The starting design is a 70-residue minibinder directed at a hydrolase from Lachnospiraceae.

Target sequence: MKYYISDLHLFHPAILQKCNRPFATIDDMHRTIFQNWKKKGIDPCDEVYILGDVGMYHEKEIGKFLMALPGKKYLVTGNHDFKNIHNRDFSSAFLWCRPYAEVRDNERKVVLFHYPIEEWNGFYVGSYHLHGHIHNTTVTHIDRRYNVSVDVINYTPVTLDELIAQNDVK

Starting binder sequence: QTLEERARELARRDMRRFGIDPDLFEGFLEIEAESPADGSISRFILVQLARSFARYADPRFERLAEHLAQ

Predicted structure:
């Protein structure tokens, strides 16, 4: 099964005020993300795609945090990850780090990029696009485009089916 | 020199011409370098990525998107 999440900002205390994250400390945020991920029922063979902005400057601690969580991790890089991917303590937590990816999720094409795309590959034939970056801000609605920043998915990895159910309620 | 290495060199030159430091966005260079076939789908993808990045991160990438779309 494939899970998606973005914009963790691990070890980044300023994110709490900047994005109005509901935690007293950065450690409280880490604990909540860790607990939610563990409770999700992700198997070791499941895949978790992190769509960027994992954290900065704490490469070893970020790597340890991710390696203690279930699932195979893949990074779609954001603007804060650019230099971290050259550090082995960080990059060893991921099976790959790429700026862009396309995956198959139960025969559905999913375009992965840190930033929102207006017209992604397969847009006119029903493909999906998942992104982060905008946190809890609002952008123009586009069908089959979903924001997976932790700020809007309750700090919990989500499946494509959950995103469809949450966003396609008419 | 491989086709990929040549394409990467050309992309870096194009980014410098538009005043964009190529080292900041290695990902665009990797996508450009990995477009060896007819290039039509890869160029479409690169245009859309550059437009997205221009809108949400760095507006200088709009010129790169226009260049790639030609």
């Amino acid at each position: 099964m494939k899970y998606y999440i973005s914009d963790l900002h691990l070890f980044h205390p300023a994110i709490l005020q900047k994005c109005n994250r509901p935690f007293a400390t950065i450690d409280d945020m880490h604990r909540t993300i860790f607990q939610n991920w563990k409770k999700k029922g992700i198997d070791p063979c499941d895949e978790v795609y992190i769509l960027g902005d994992v954290g900065m400057y704490h490469e070893k601690e970020i790597g340890k945090f991710l390696m203690a969580l279930p699932g195979k991790k893949y990074l779609v890089t954001g603007n804060h990850d650019f230099k971290n991917i050259h550090n082995r303590d960080f990059s060893s937590a991921f099976l790959w780090c790429r700026p862009y990816a396309e995956v198959r999720d139960n025969e559905r094409k999913v375009v992965l990029f840190h930033y929102p795309i207006e017209e992604w590959n397969g847009f006119y034939v029903g493909s999906y696009h998942l992104h982060g970056h905008i946190h809890n801000t609002t952008v123009t609605h586009i069908d089959r485009r979903y924001n997976v920043s932790v700020d809007v998915i309750n700090y919990t990895p989500v499946t494509l089916d959950e995103l469809i159910a949450q966003n396609d309620v008419k | 020199q491989t086709l990929e290495e040549r394409a990467r060199e050309l992309a870096r030159r194009d980014m410098r011409r538009f005043g964009i430091d190529p080292d900041l966005f290695e990902g665009f260079l990797e996508i450009e370098a990995e477009s060896p076939a007819d290039g039509s789908i890869s160029r479409f993808i690169l245009v859309q990525l550059a437009r997205s990045f221009a809108r949400y991160a760095d507006p200088r990438f709009e010129r790169l998107a226009e260049h790639l779309a030609q």

The binder sits mainly on its third helix, against a loop-rich face of the target. Binder Phe44 and Gln48 lie against target Glu119, Ile45 against Tyr100 and Asn121, and Leu49 against Tyr100, Phe113 and Ile117. Binder Ser52 hydrogen-bonds to the backbone of Pro116, Arg55 forms a salt bridge with Glu118, and Phe53 and Ala57 meet Tyr115. Binder Tyr56 nestles among Tyr115, Pro116, His133, Ile134 and Val139, while Ile31, on the second helix, covers Pro99 and Tyr100.

All structures and binding effects here are computational predictions, with no experimental measurements behind them. Each candidate changes the binder and is compared with the parent sequence, the best design up to that point.

## Candidate 1: position 48

Gln48→Asn is expected to leave affinity about the same. The amide, now one carbon shorter, still rests against target Glu119 and adds a hydrogen bond to its backbone. That bond brings no evident gain, and the parent sequence keeps Gln48.

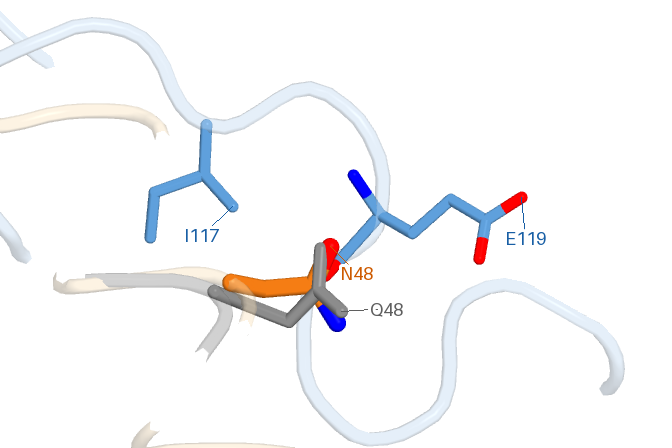
Gln48→Asn beside target Ile117 and Glu119, with the old side chain in gray, the new one in orange and target residues in blue. Only one of the repeated predictions is pictured each time, with dashes for its possible hydrogen bonds; the discussion ignores those that don't recur across predictions.

## Candidate 2: position 26

With Glu26→Gln, affinity is expected to stay essentially level. This second-helix glutamate only grazes target Phe82, and the neutral glutamine finds no lasting partner. Elsewhere, binder Tyr56 loses touch with Ile134. The charge at this peripheral position seems to matter little, and the change is not kept.

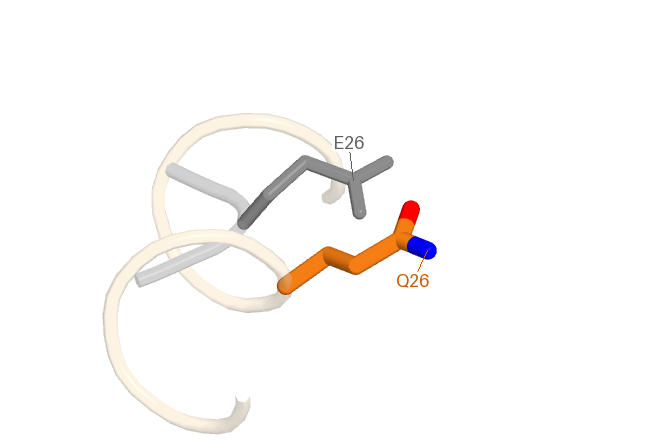
Glu26→Gln, with the old binder laid onto the new pose and no target residue near enough to draw.

## Candidate 3: positions 16, 27 and 56

Together, Arg16→Ala, Gly27→Gln and Tyr56→Glu are expected to reduce affinity greatly. The binder can no longer be placed reliably. In the parent sequence, Arg16 has no regular target contact and Gly27 just brushes Pro99, whereas Tyr56 lies across the patch around Tyr115 and His133. Replacing that ring with a carboxylate is the likeliest cause, though it is not tested alone.

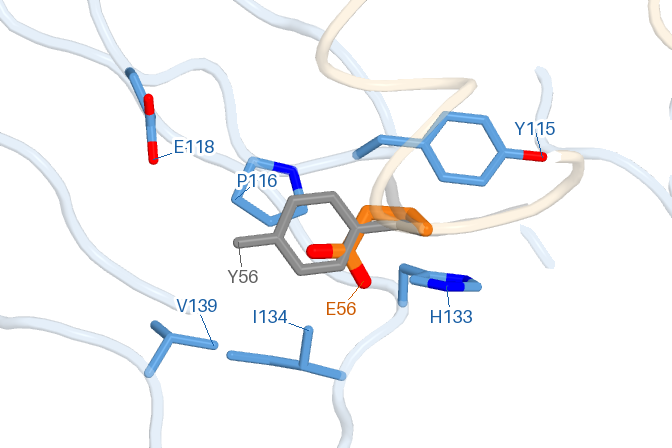
Tyr56→Glu amid target Tyr115, Pro116, His133, Ile134 and Val139.

## Candidate 4: positions 24, 56 and 57

Leu24→Tyr, Tyr56→Leu and Ala57→Leu are expected to reduce affinity sharply, and no dependable binding arrangement emerges. The original Leu24, in a loop, only skims target Phe82. Leucine at 56 is hydrophobic but lacks tyrosine's broad, flat face, and leucine at 57 adds bulk where a methyl group meets Tyr115. Either could disturb the fit.

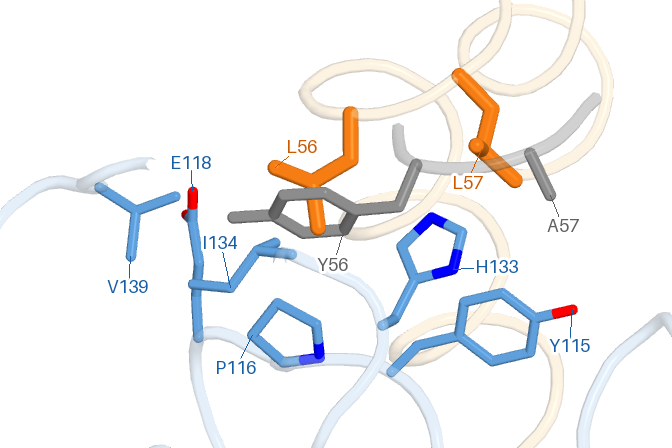
Tyr56→Leu and Ala57→Leu near target Tyr115, Pro116 and His133.

## Candidate 5: positions 28, 52 and 57

The combination of Phe28→Leu, Ser52→Arg and Ala57→Glu is expected to reduce affinity severely, leaving the binder's placement uncertain. Phe28 has only marginal contact with target Phe113. Ser52, however, fits against Phe113 and Ile117 while bonding to the Pro116 backbone, and Ala57 abuts Tyr115. Longer, charged side chains plausibly suit neither of these largely nonpolar sites.

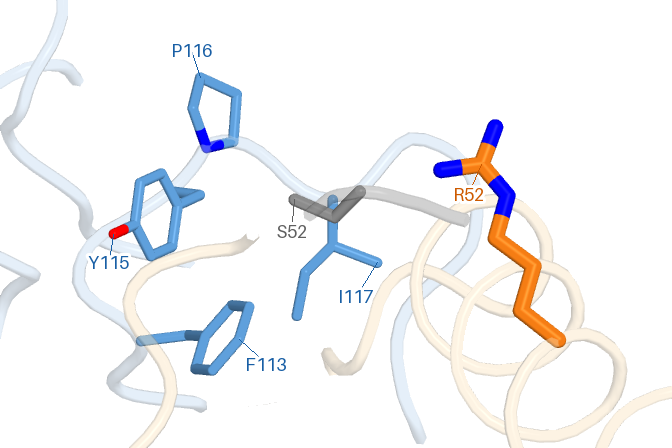
Ser52→Arg near target Phe113, Tyr115, Pro116 and Ile117, with the variant laid onto the earlier design's pose.

## Candidate 6: position 49

Leu49→Trp alone is expected to reduce affinity greatly. Leucine sits among target Tyr100, Phe113 and Ile117 in the middle of the interface, and with tryptophan no convincing complex forms. Both residues are hydrophobic, so the rigid indole is probably too large for the space.

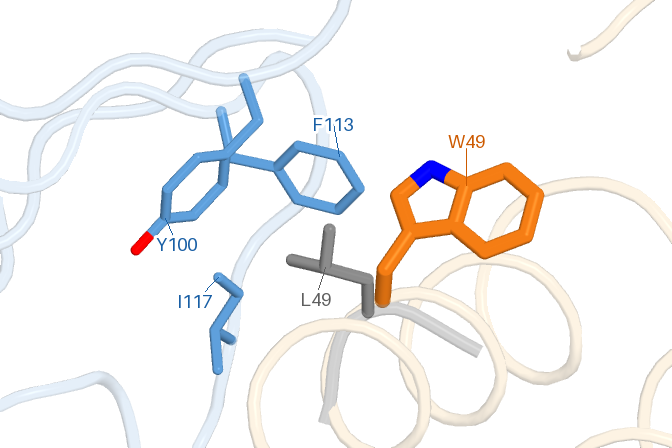
Leu49→Trp among target Tyr100, Phe113 and Ile117.

## Candidate 7: positions 26, 44 and 45

Glu26→Ile, Phe44→Ile and Ile45→Leu are expected to reduce affinity steeply, with no trustworthy position for the binder. The changes remove the ring lying against target Glu119, rebranch the side chain facing Tyr100 and Asn121, and make a peripheral site near Phe82 nonpolar. The two helix-three changes preserve hydrophobicity, so shape may matter there, but the effects cannot be separated.

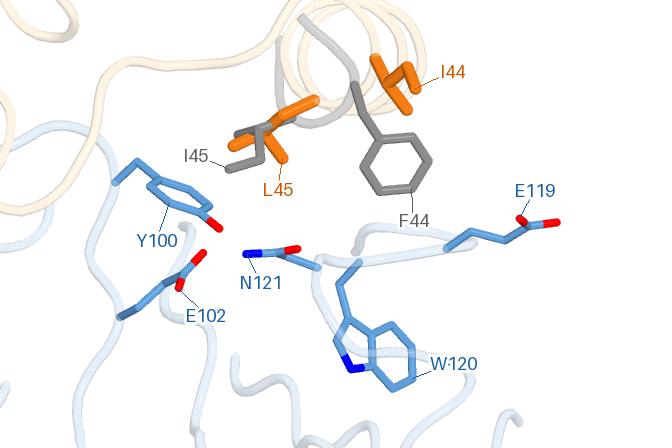
Ile45→Leu and Phe44→Ile near target Tyr100, Glu119 and Asn121.

## Candidate 8: position 32

Glu32→Ala is expected to enhance affinity. Neither residue holds a contact with the target, although target Phe113 now meets binder Phe53 instead of Ser52. Alanine may stabilize the second helix, or losing a negative charge may help near the target's glutamates; the contacts do not settle the reason. Ala32 enters the parent sequence.

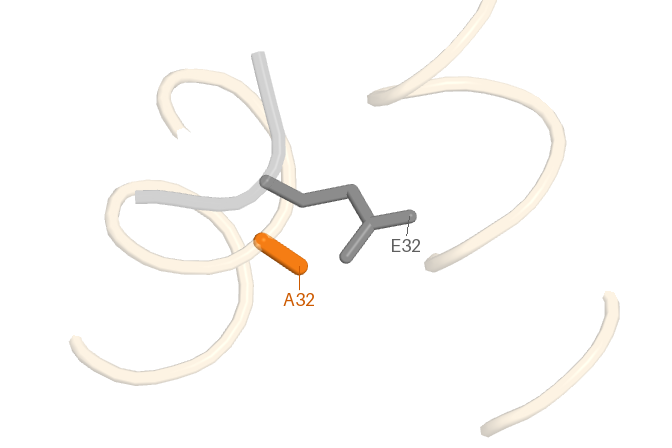
Glu32→Ala, with no target residue close enough to be shown.

## Candidate 9: positions 25, 44 and 56

Phe25→Lys, Phe44→Met and Tyr56→Val are expected to reduce affinity drastically, and the modelled complex becomes unreliable. Each removes an aromatic ring from the interface: Phe25 from target Asn79, Phe44 from Glu119, and Tyr56 from the Tyr115 patch. Valine is short and a poor helix former, which may contribute.

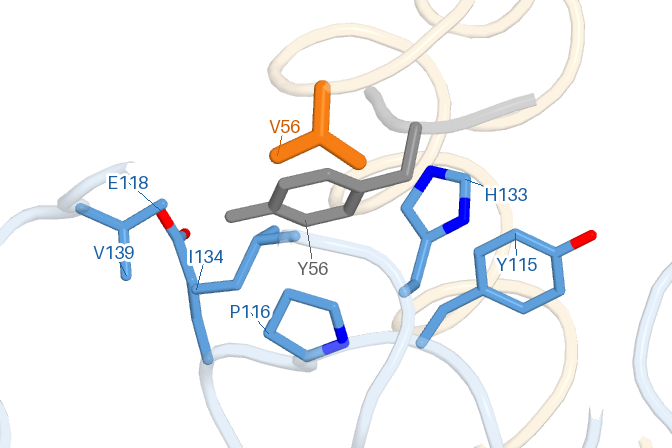
Tyr56→Val facing target Tyr115, Pro116, His133, Ile134 and Val139.

## Candidate 10: positions 30, 45 and 57

Glu30→Tyr, Ile45→Phe and Ala57→Leu are expected to reduce affinity by a wide margin. Tyr30 keeps target Pro99 and reaches Phe82, Phe45 adds Ile117 and Trp120 to its partners, and binder Ile31 picks up Phe113. But Leu57 meets Asn79 instead of Tyr115, and binder Leu49 loses Tyr100, Ser52 loses Ile117 and Tyr56 loses Val139. The added bulk appears to shift the third helix, trading central contacts for less useful ones.

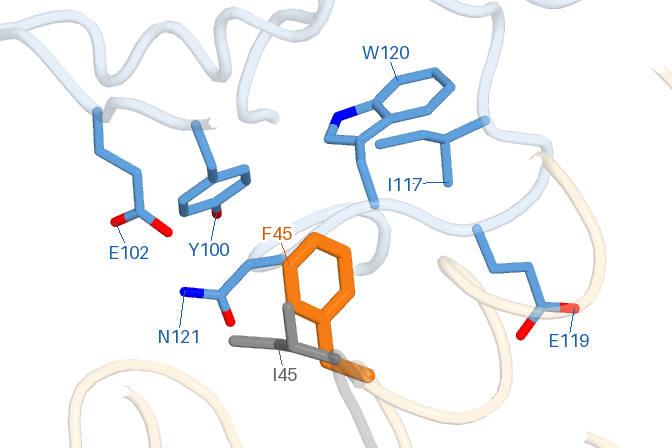
Ile45→Phe beside target Tyr100, Ile117, Trp120 and Asn121.

## Candidate 11: positions 24, 25 and 56

With Leu24→Gln, Phe25→Thr and Tyr56→Leu, the design is expected to reduce affinity greatly and has no well-defined placement. In the parent sequence, the Leu24 backbone now hydrogen-bonds to target Asn79, with Phe25 resting on the same residue. Making this loop polar could loosen it, and leucine again replaces the ring at 56.

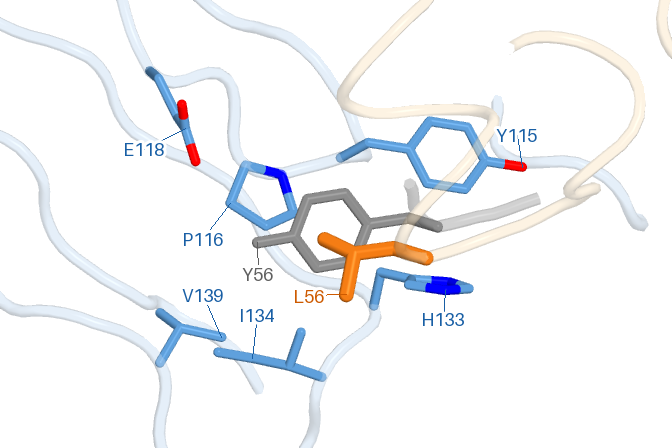
Tyr56→Leu against target Tyr115, Pro116, His133 and Ile134.

## Candidate 12: position 45

By itself, Ile45→Trp is expected to reduce affinity strongly. Isoleucine touches target Tyr100 and Asn121; tryptophan leaves Tyr100, spreads over Glu119, Trp120 and Asn121, and hydrogen-bonds to Asn121. These additions evidently do not pay for the change. As with phenylalanine, a large ring seems to fit this site poorly.

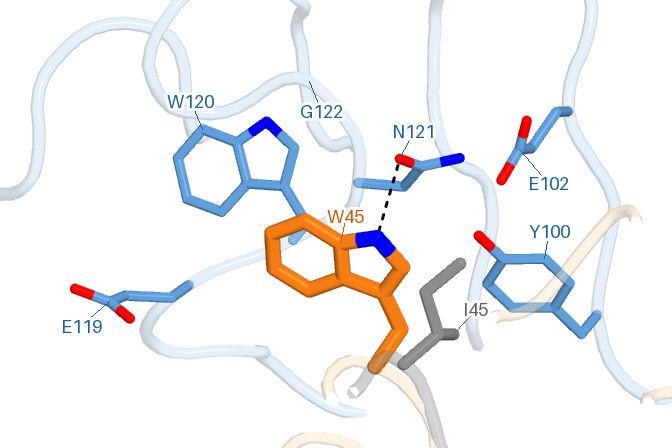
Ile45→Trp near target Tyr100, Glu119, Trp120 and Asn121.

## Candidate 13: positions 55, 56 and 57

Arg55→Tyr, Tyr56→Ile and Ala57→Gln are expected to reduce affinity heavily, and no credible bound position is found. Arg55 is only loosely in touch with target Glu118 in this parent sequence, but tyrosine cannot supply its complementary charge. The ring at 56 also goes, and the side chain facing Tyr115 at 57 grows, so blame may be shared.

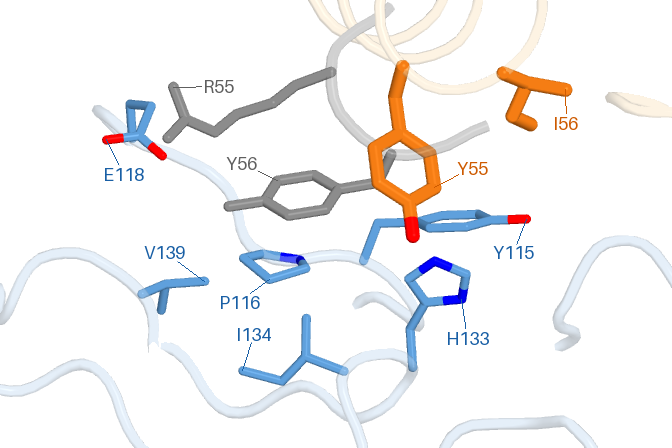
Tyr56→Ile and Arg55→Tyr near target Tyr115, Glu118 and His133, with the variant superposed on the earlier design's pose.

## Candidate 14: positions 24, 25 and 31

Leu24→Met, Phe25→Arg and Ile31→Tyr are expected to reduce affinity greatly, leaving the binding geometry unresolved. Arginine replaces the ring against target Asn79, next to the backbone bond from position 24. Tyrosine may crowd Pro99 and Tyr100, where the compact isoleucine sits. No single change can be picked out as the cause.

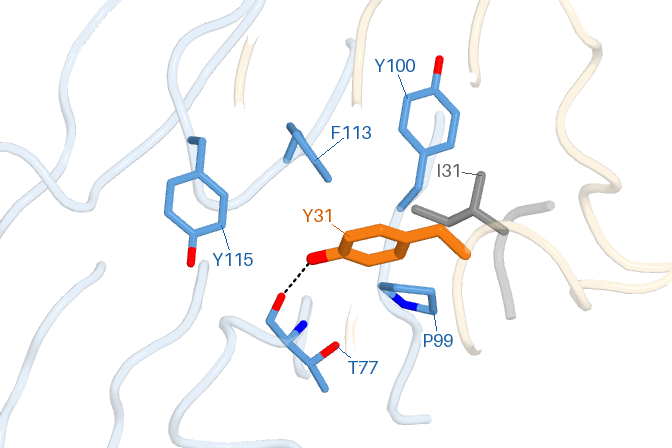
Ile31→Tyr next to target Pro99, Tyr100 and Phe113.

## Candidate 15: position 48

Gln48→Asn, now made alongside Ala32, is expected to enhance affinity. Asparagine lies against target Glu119 just as glutamine does, without the hydrogen bond seen in candidate 1, so the contacts do not explain the gain. Its benefit may be modest or depend on the surrounding sequence. Asn48 is carried forward.

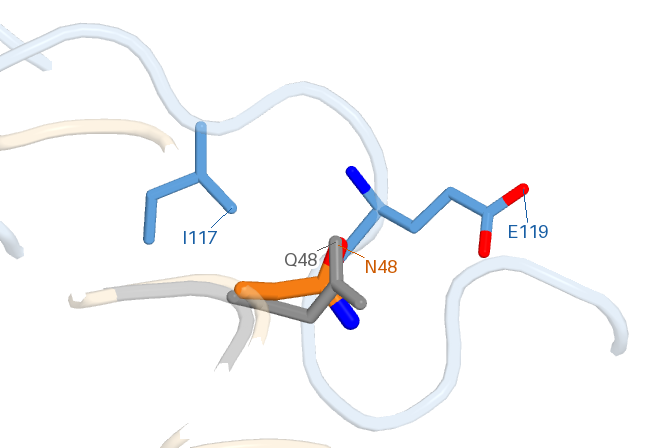
Gln48→Asn alongside target Ile117 and Glu119.

## Candidate 16: positions 24, 30 and 45

Leu24→Arg, Glu30→Gln and Ile45→Thr are expected to enhance affinity. Arg24 gives up the backbone bond to target Asn79 and only grazes it, while Gln30 settles onto Pro99, which glutamate scarcely reaches. Thr45 meets Tyr100, whereas this parent's isoleucine meets Asn121. Threonine keeps isoleucine's branching in a smaller, more polar form, and the other changes make the binder less negative. Either could help, but none is isolated. All three are kept.

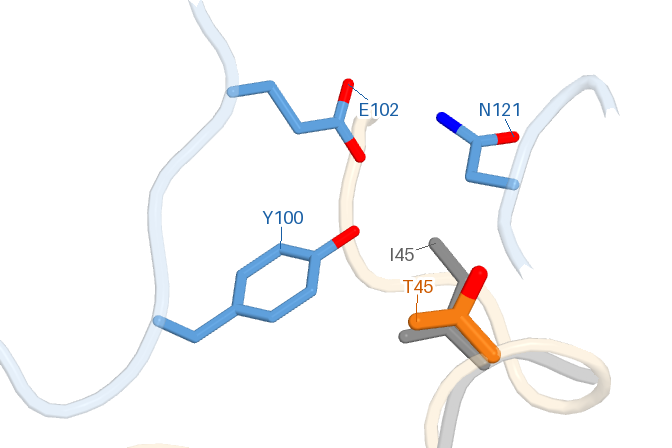
Ile45→Thr near target Tyr100, Glu102 and Asn121.

## The resulting design

Candidate 16 is the best overall, carrying Leu24→Arg, Glu30→Gln, Glu32→Ala, Ile45→Thr and Gln48→Asn. It is expected to enhance affinity greatly over the start, and its interface is modelled with confidence.

Final binder sequence: QTLEERARELARRDMRRFGIDPDRFEGFLQIAAESPADGSISRFTLVNLARSFARYADPRFERLAEHLAQ

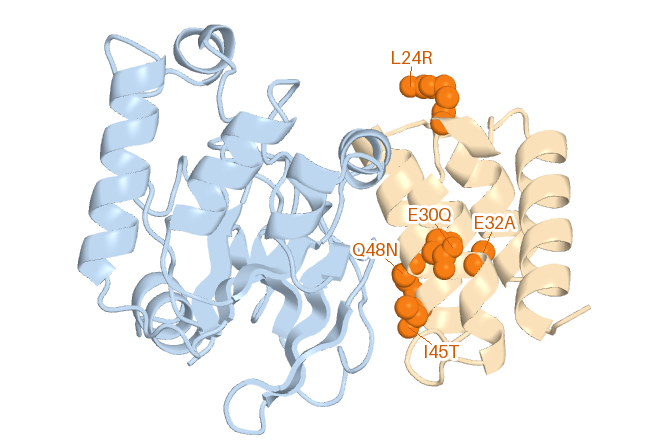
The whole final complex, with the target in pale blue, the binder in pale orange and side chains that differ from the start as orange spheres.

## What this target wants

The predictions favor a closely fitted third helix. That means a medium aliphatic side chain, Leu49, against target Tyr100, Phe113 and Ile117, and a compact branched one, threonine or isoleucine, at 45. Tryptophan at either position is the clearest thing to avoid.

They also favor keeping binder Tyr56 over target Tyr115, Pro116, His133 and Ile134, small Ser52 bonding to the Pro116 backbone, and small Ala57 against Tyr115. Binder Phe25, Ile31 and Phe44 supply nonpolar surface for Asn79, Pro99/Tyr100 and Glu119, respectively. Every candidate replacing one of these residues fares much worse, though always with other changes present. Binder Phe53 against Phe113 and Tyr115, the Arg55 salt bridge to Glu118, and the short amide Asn48 beside Glu119 complete the helix's contacts.

The predicted gains come with smaller side chains at 45 and 48 and less negative charge around the second helix, although neutralizing Glu26 makes no difference. Adding bulk to collect more contacts is not favored.